Substitutions in a minibinder designed against a DUF1802 family protein

The target was a DUF1802 family protein from Nitrososphaerota, possibly a single domain of it.

Target sequence: MMPEMMLKEWSTIIGALESGEQLVILRKGGIMEAASGFIVQSDRFLLYPTWEHQTAHNIREPYLHYMRQERPPSNINTITSYAQVLHEQDILSDDTIQRLEEFHIWSREYIQNRRAWQPQRPIKAVFLRVFRINPIQIPILDEYSGCKSWLDSDVVCDGGRPILDDKQIKLQLEKFQSIVS

Starting binder, a 72-residue helical minibinder: QRRRRRRRYTRAQRIERLARLLRRRVRMSGGRARRMAAQILAYFAVLSSDALEAMDDMDDDELFDFMSELNF

Predicted starting complex, target first:
């Protein structure tokens, strides 16, 4: 059994993923990944919540209630889900990105701003099947801060309960694929 | 809107400040750090007419934390 990798994501977005309201993450990559952009480093990973830089302007108004998640009271982070990648797609077309709005809760302004970061590079759309797990507490390490998206962990995770069942996820995946293909 | 902040860095000063931060916190090589710093400044300059001035007023920890938003 291999330890799980973790992907940093806003706690607000993880809330939407765990509810089934969001099924796709859109990632551009940043400073540490700048030469190669965002690369999906594992087809399965823990969702590692972050609380810094979550602003209401970046979330569409009907979904602002997800921003009520409170930061943990200690230097312990709690992992409540993992994701399995079902499809990833590099997207350059603004029309295609706009048609994906039903799959995520980010505002159009946020997505447009991310397009402006190194605009020759695509946005990576990643369609996820999310699974709830019994909560796992991990320490917040100094090495987890800063300009990296992917984290290593010592966690070995087996099982989990899918947010969407097989029929539901297949239907949503087919809809996603019809937009990006 | 007429009241201004304490200091204004030149473009070269902003690049060197960000590059030093990237070298120290991210361990990026000197040439790569300066090029990345220029790209970061160009990006934020497009987003807001006063973003660069706001960045001038941040301390190093605030500035590094602000830049980490680019990872998403």
């Amino acid at each position: 059994m291999m330890p799980e990798m973790m992907l940093k994501e806003w706690s607000t977005i993880i809330g939407a993923l765990e509810s089934g309201e969001q099924l796709v993450i859109l990632r551009k990559g940043g400073i540490m990944e700048a030469a190669s952009g965002f690369i999906v480093q594992s087809d399965r990973f823990l969702l590692y919540p972050t609380w810094e830089h979550q602003t209401a302007h970046n979330i569409r108004e009907p979904y602002l209630h997800y921003m009520r998640q409170e930061r943990p009271p200690s230097n312990i982070n709690t992992i409540t889900s993992y994701a399995q990648v079902l499809h990833e797609q590099d997207i350059l077309s603004d029309d295609t990105i706009q048609r994906l709005e039903e799959f995520h809760i980010w505002s159009r302004e946020y997505i447009q701003n991310r397009r402006a970061w190194q605009p020759q590079r695509p946005i990576k759309a990643v369609f996820l099947r999310v699974f709830r797990i019994n909560p796992i507490q991990i320490p917040i390490l100094d090495e987890y801060s800063g300009c990296k998206s992917w984290l290593d962990s010592d966690v070995v995770c087996d099982g989990g309960r899918p947010i969407l069942d097989d029929k539901q996820i297949k239907l949503q995946l087919e809809k996603f694929q019809s937009i990006v293909s | 809107q007429r009241r201004r902040r304490r200091r204004r860095y030149t473009r070269a000063q902003r690049i060197e400040r960000l590059a030093r931060l990237l070298r120290r916190r991210v361990r990026m090589s000197g040439g790569r750090a300066r090029r990345m710093a220029a790209q970061i400044l160009a990006y934020f300059a497009v987003l807001s007419s006063d973003a660069l001035e706001a960045m001038d007023d941040m301390d190093d920890d605030e500035l590094f934390d602000f830049m980490s938003e680019l990872n998403f």

The site on the target comprised a loop from Lys28 to Ala34, the region from Trp106 to Gln118, strand residues Glu9, Trp10 and Arg27, and loops around His53 and Cys147. All structures and binding changes were computed by prediction, and none was measured in the laboratory. Each mutant was compared with the template, the best design up to that point.

Q39E left the modelled interaction essentially unchanged, and the template was kept. In binder helix 2, Gln39 had packed against target Trp117 and hydrogen-bonded to target Gln118. Glutamate kept the bond but lost the packing, suggesting that a similarly sized hydrogen-bond acceptor sufficed here.

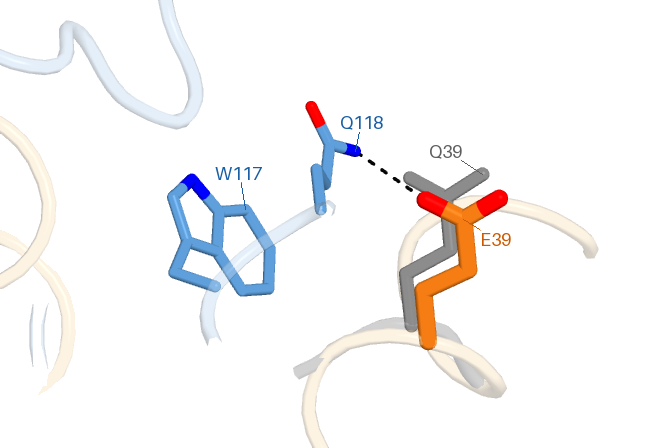
Q39E beside target Trp117 and Gln118, with the old side chain in gray, the new one in orange and target residues in blue. Here and below, any dashes link polar atoms that lie close in one sampled model; a bond that most other predictions lack is treated as absent in the text.

M28V+N71Y greatly underperformed in silico and gave no reliable binding pose. Binder Met28, in a loop, had only grazed target Ile31, whereas Asn71 in helix 4 had hydrogen-bonded to the backbone of target Gly146. A bulky ring in place of that small amide was the likelier cause, though neither substitution was tested alone.

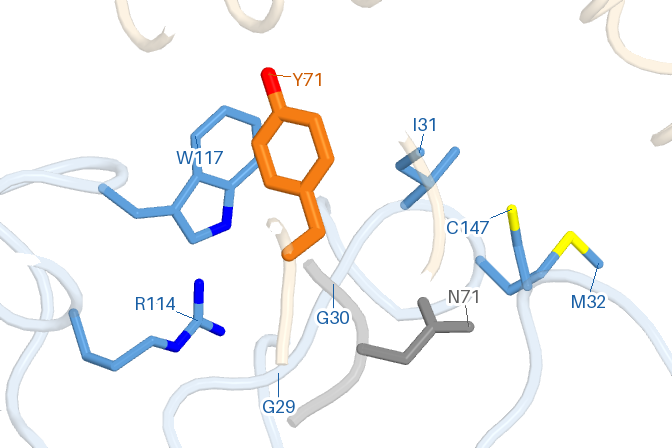
N71Y overlaid on the template's pose, near target Gly29 to Met32 and Cys147.

I40K+F64L was expected to be a much weaker binder, and the model could not place it with confidence. Binder Ile40 had rested on target Ile31 and Trp117, and Phe64 on target Gly146 and Cys147. A charge in the first, hydrophobic contact or a smaller side chain in the second could have been responsible.

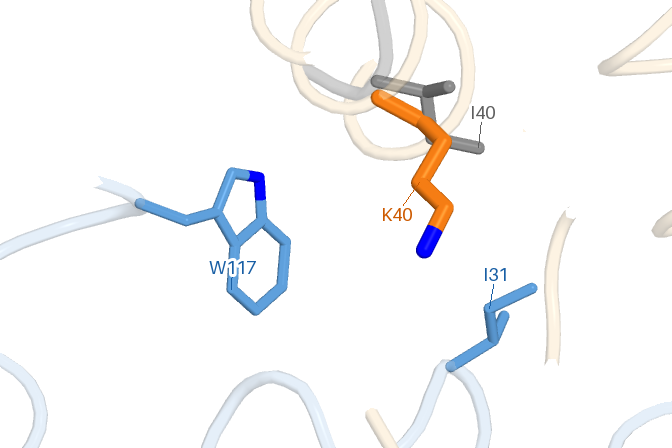
I40K with target Ile31 and Trp117.

With Y43N+E69N, the modelled interaction became far weaker and the pose uncertain. Binder Tyr43 had hydrogen-bonded to the backbone of target Asn113 while lying against Ala116 and Trp117, and binder Glu69 had bonded to target His53. The shorter asparagines may have reached neither surface.

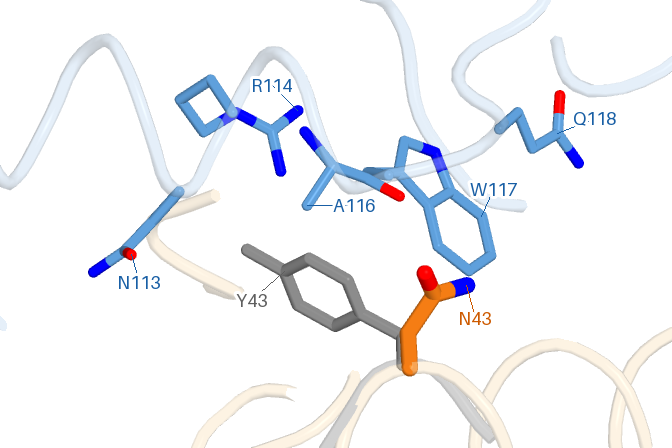
Y43N overlaid on the template's pose, with target Asn113 to Gln118.

L22F underperformed by a wide margin in silico, leaving no dependable pose. Leu22, in binder helix 1, had packed against target Ile31. Because phenylalanine is also hydrophobic, the problem was probably size or shape, either at the interface or within the binder's own fold.

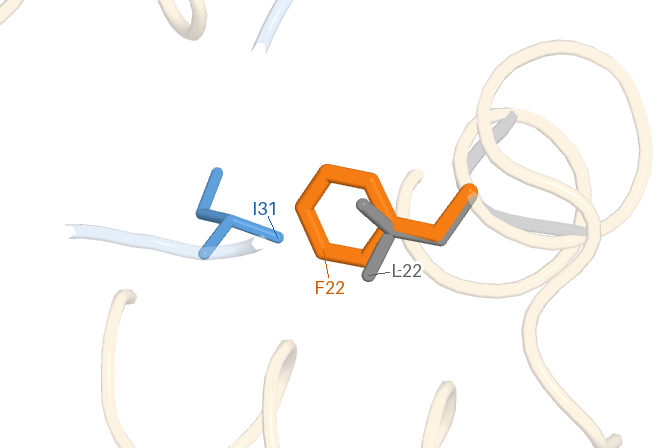
L22F overlaid on the template's pose, next to target Ile31.

I40Y+F72L was predicted to bind far more weakly, without a well-defined complex. Tyrosine added bulk where binder Ile40 had met target Ile31 and Trp117. Leucine removed the ring with which the binder's C-terminal Phe72 had packed against target Lys8, Glu9 and Trp10. The two effects could not be separated.

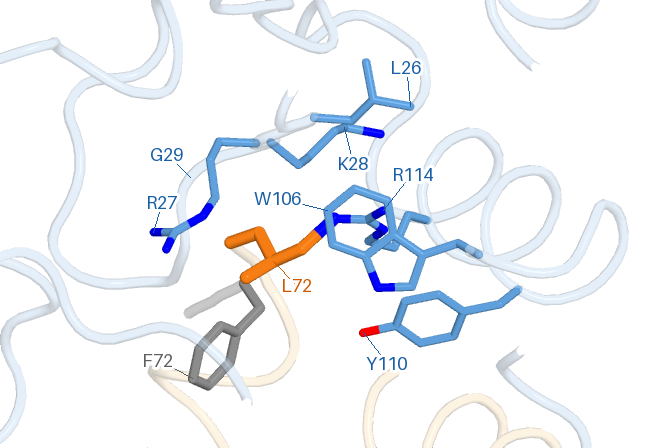
F72L among target Arg27, Lys28, Trp106, Tyr110 and Arg114.

Q39W+Y43W sharply weakened the modelled interaction, and no trustworthy pose emerged. Both original binder residues had combined packing on target Trp117 with a hydrogen bond. Two large indoles on neighbouring helical turns may have crowded that surface and disrupted those bonds.

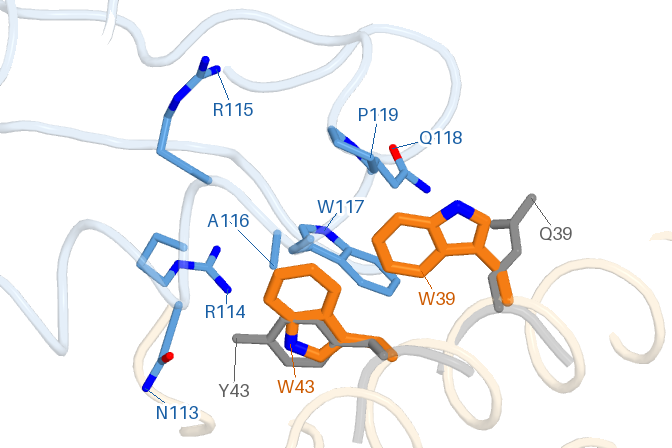
Q39W+Y43W overlaid on the template's pose, along target Asn113 to Pro119.

F72Y outperformed the template in silico and replaced it. Tyrosine preserved the packing on target Lys8, Glu9 and Trp10 and the binder's backbone bonds to target Lys28 and Arg114. It added a hydrogen bond to target Thr50 and a backbone bond to Gly29, suggesting that this pocket could use a polar group at the tip of the side chain.

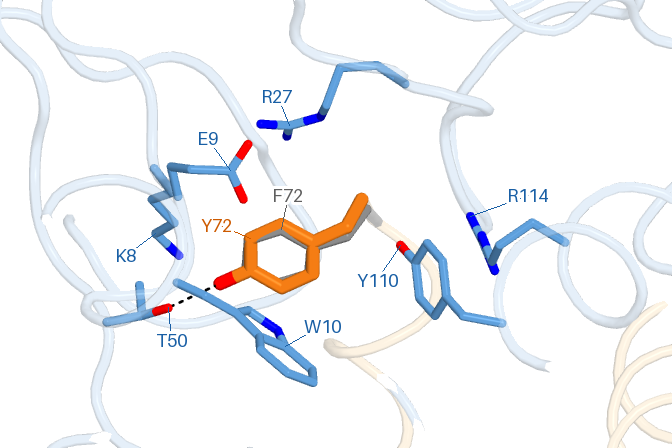
F72Y with target Lys8, Glu9, Trp10 and Thr50.

D50S+Y72R was expected to be a much stronger binder and became the template. Binder Arg72 gave up the contacts with target Lys8 and Thr50 but formed a salt bridge with Glu9, while still packing on Trp10 and keeping the backbone bonds. Charge pairing plausibly outweighed the nearby positive charge of target Arg27. Binder position 50, in helix 3, made no lasting target contact with either residue, although an indirect contribution remained possible. The interface also shifted: binder Asn71 engaged target Gly29 and Gly30, while binder Leu22, Ile40 and Leu70 stopped packing on target Ile31.

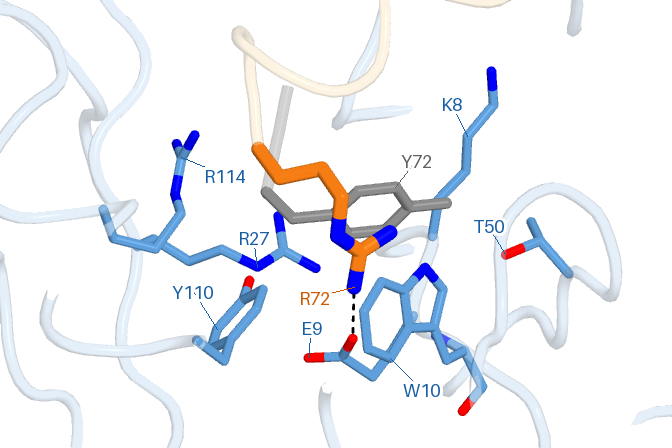
Y72R with target Glu9, Trp10, Arg27 and Thr50.

After I40E, the modelled interaction was far weaker and the binder had no convincing placement. Binder Ile40 had still been packing against target Trp117. This single substitution suggested that the position needed a compact hydrophobic residue, consistent with the earlier paired mutants carrying lysine or tyrosine there.

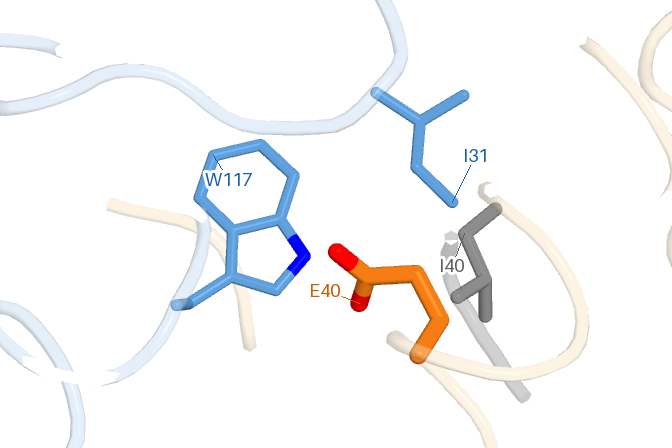
I40E facing target Ile31 and Trp117.

E69K+R72F fell far below the template in silico, with no reliable pose. Binder Glu69 had hydrogen-bonded to target Trp10 and packed on His53, and lysine cannot accept a hydrogen bond from an indole. Phenylalanine could not form the salt bridge to target Glu9, but the starting design had docked with it, so the charge reversal probably contributed.

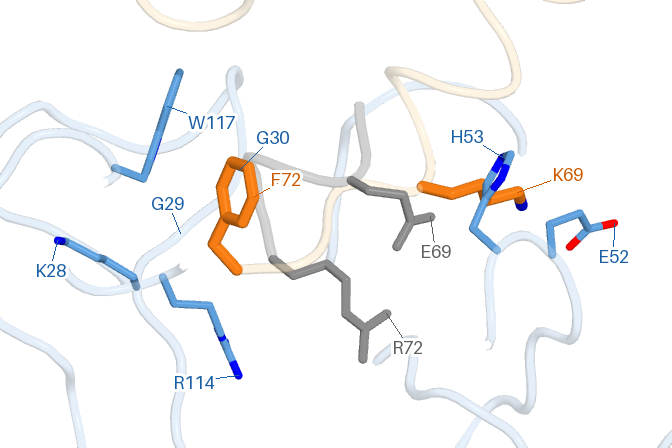
E69K+R72F near target Lys28 to Gly30, Glu52, His53 and Arg114.

M36H was expected to be a much weaker binder. In binder helix 2, Met36 had packed against both target Ile31 and Trp117. Histidine exchanged that packing for a hydrogen bond to the backbone of target Gly30, and binder Arg72 lost its backbone bond to target Arg114. The new polar contact apparently could not replace a flexible hydrophobic side chain.

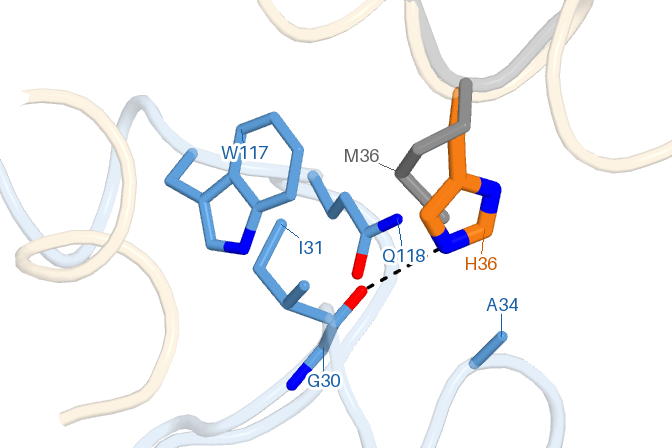
M36H with target Gly30, Ile31 and Trp117.

D65Y+F66S performed about as well as the template in silico and was not carried forward. In helix 4, Tyr65 packed on target His53 where aspartate had hydrogen-bonded to it, and Ser66 lost the marginal touch that phenylalanine had made there. Hydrogen bonds from binder Tyr43 and Asn71 also disappeared, so the new packing may have offset small losses.

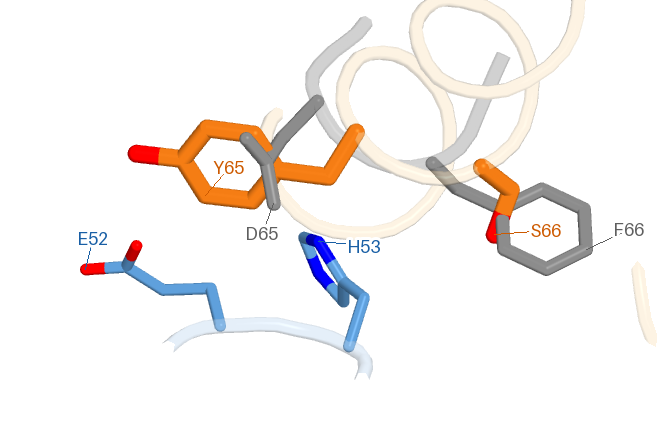
D65Y+F66S beside target Glu52 and His53.

D65S+M67I made the modelled interaction stronger and was adopted as the template. Binder Ser65 hydrogen-bonded to target His53 through its backbone as well as its side chain, whereas Asp65 had used only its side chain. Ile67, like methionine before it, merely brushed target Ile31. The contacts pointed to serine, but an effect of isoleucine on the binder's own packing could not be excluded.

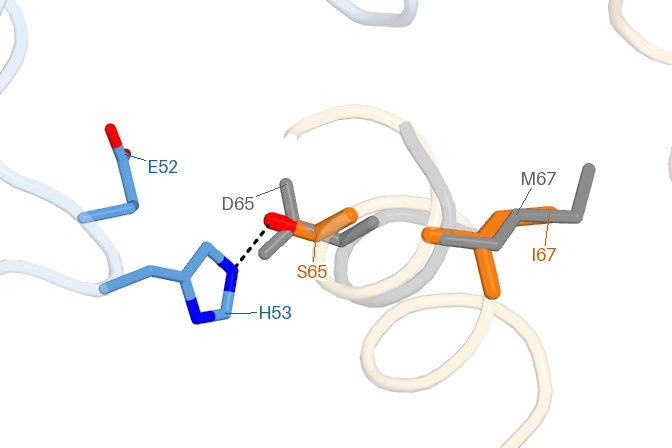
D65S+M67I with target Glu52 and His53.

F66Q+N71L underperformed heavily in silico. Binder Asn71 had hydrogen-bonded to the backbone of target Gly30, Ile31, Met32 and Cys147. Leucine, lacking the amide, bonded only through its own backbone to Gly30 and packed on Ile31 and Trp117. Binder Gln66 kept the packing on target His53 and added a hydrogen bond, but binder Ser65, Ser68 and Leu70 each lost a bond. Extra packing on target Ile31 evidently did not compensate, and loss of the asparagine network was the most plausible cause.

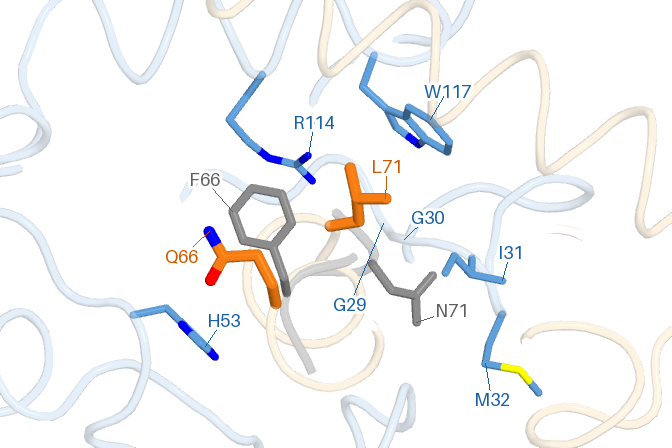
F66Q+N71L with target Gly29 to Met32, His53 and Trp117.

For F66M+R72L, predicted binding was far weaker and the pose was unresolved. Binder Phe66 had packed on target His53, while Arg72 had paired with target Glu9 and lain against Trp10 and Trp106. Since position 66 had accepted serine in an earlier pair, the short, uncharged leucine was the more likely liability.

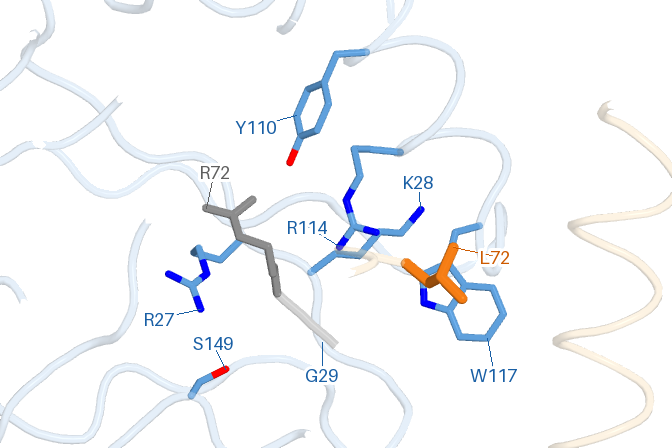
R72L overlaid on the template's pose, near target Arg27, Lys28, Tyr110 and Arg114.

S65R+E69D was expected to be a weaker binder than the template. Binder Arg65 hardly reached target His53 and lost the serine's hydrogen bonds, and binder Phe66 no longer packed there. Asp69 bonded to target His53 instead of Trp10, perhaps because it was too short to reach the indole. Either change could have accounted for the decline.

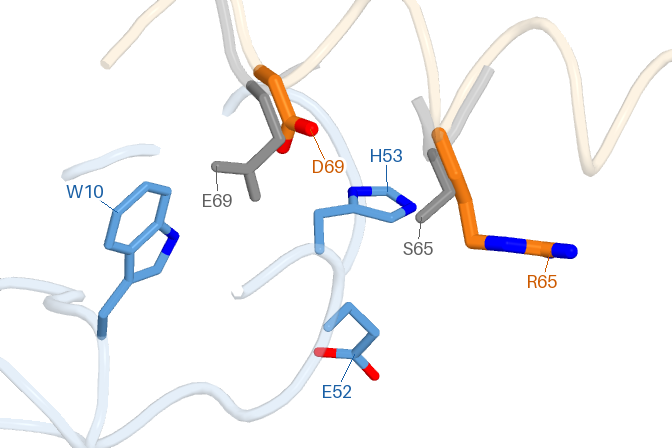
S65R+E69D with target Trp10, Glu52 and His53.

The best design overall was therefore the template obtained with D65S+M67I, which differed from the start by D50S+D65S+M67I+F72R. It had a confidently modelled interface and far outperformed the starting binder in silico.

Final sequence: QRRRRRRRYTRAQRIERLARLLRRRVRMSGGRARRMAAQILAYFAVLSSSALEAMDDMDDDELFSFISELNR

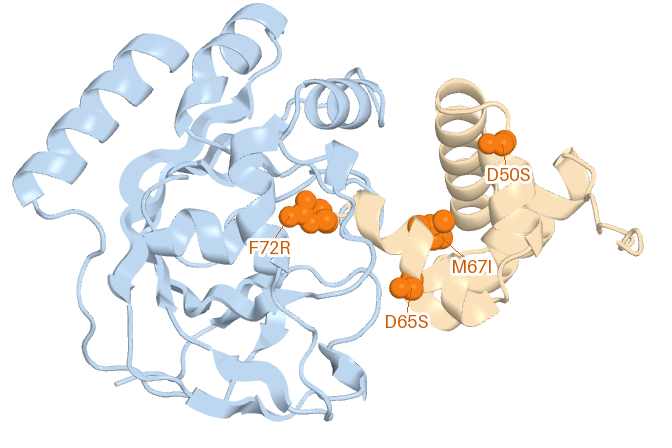
The final complex, with the target in pale blue, the binder in pale orange and side chains that differ from the start as orange spheres.

The predictions favored a binder that combined hydrophobic packing from helix 2 with a polar C-terminal anchor. Against target Ile31 and Trp117, they favored moderately sized hydrophobic residues, Met36 and Ile40, with Tyr43 bonding to the target Asn113 backbone and either glutamine or glutamate at binder position 39. At the C-terminus, they favored Arg72 paired with target Glu9, Asn71 bonded to the target's loop backbones, and Glu69 reaching target Trp10. Near target His53, small polar Ser65 featured in the best design, although positions 65 and 66 showed some tolerance.

The clearest changes to avoid, each tested alone, were phenylalanine at binder position 22, histidine at 36 and glutamate at 40. With less certainty, because the substitutions came in pairs, the predictions also disfavored tryptophans at 39 and 43 together, replacing Tyr43, Phe64, Glu69 or Asn71, and placing leucine at 72.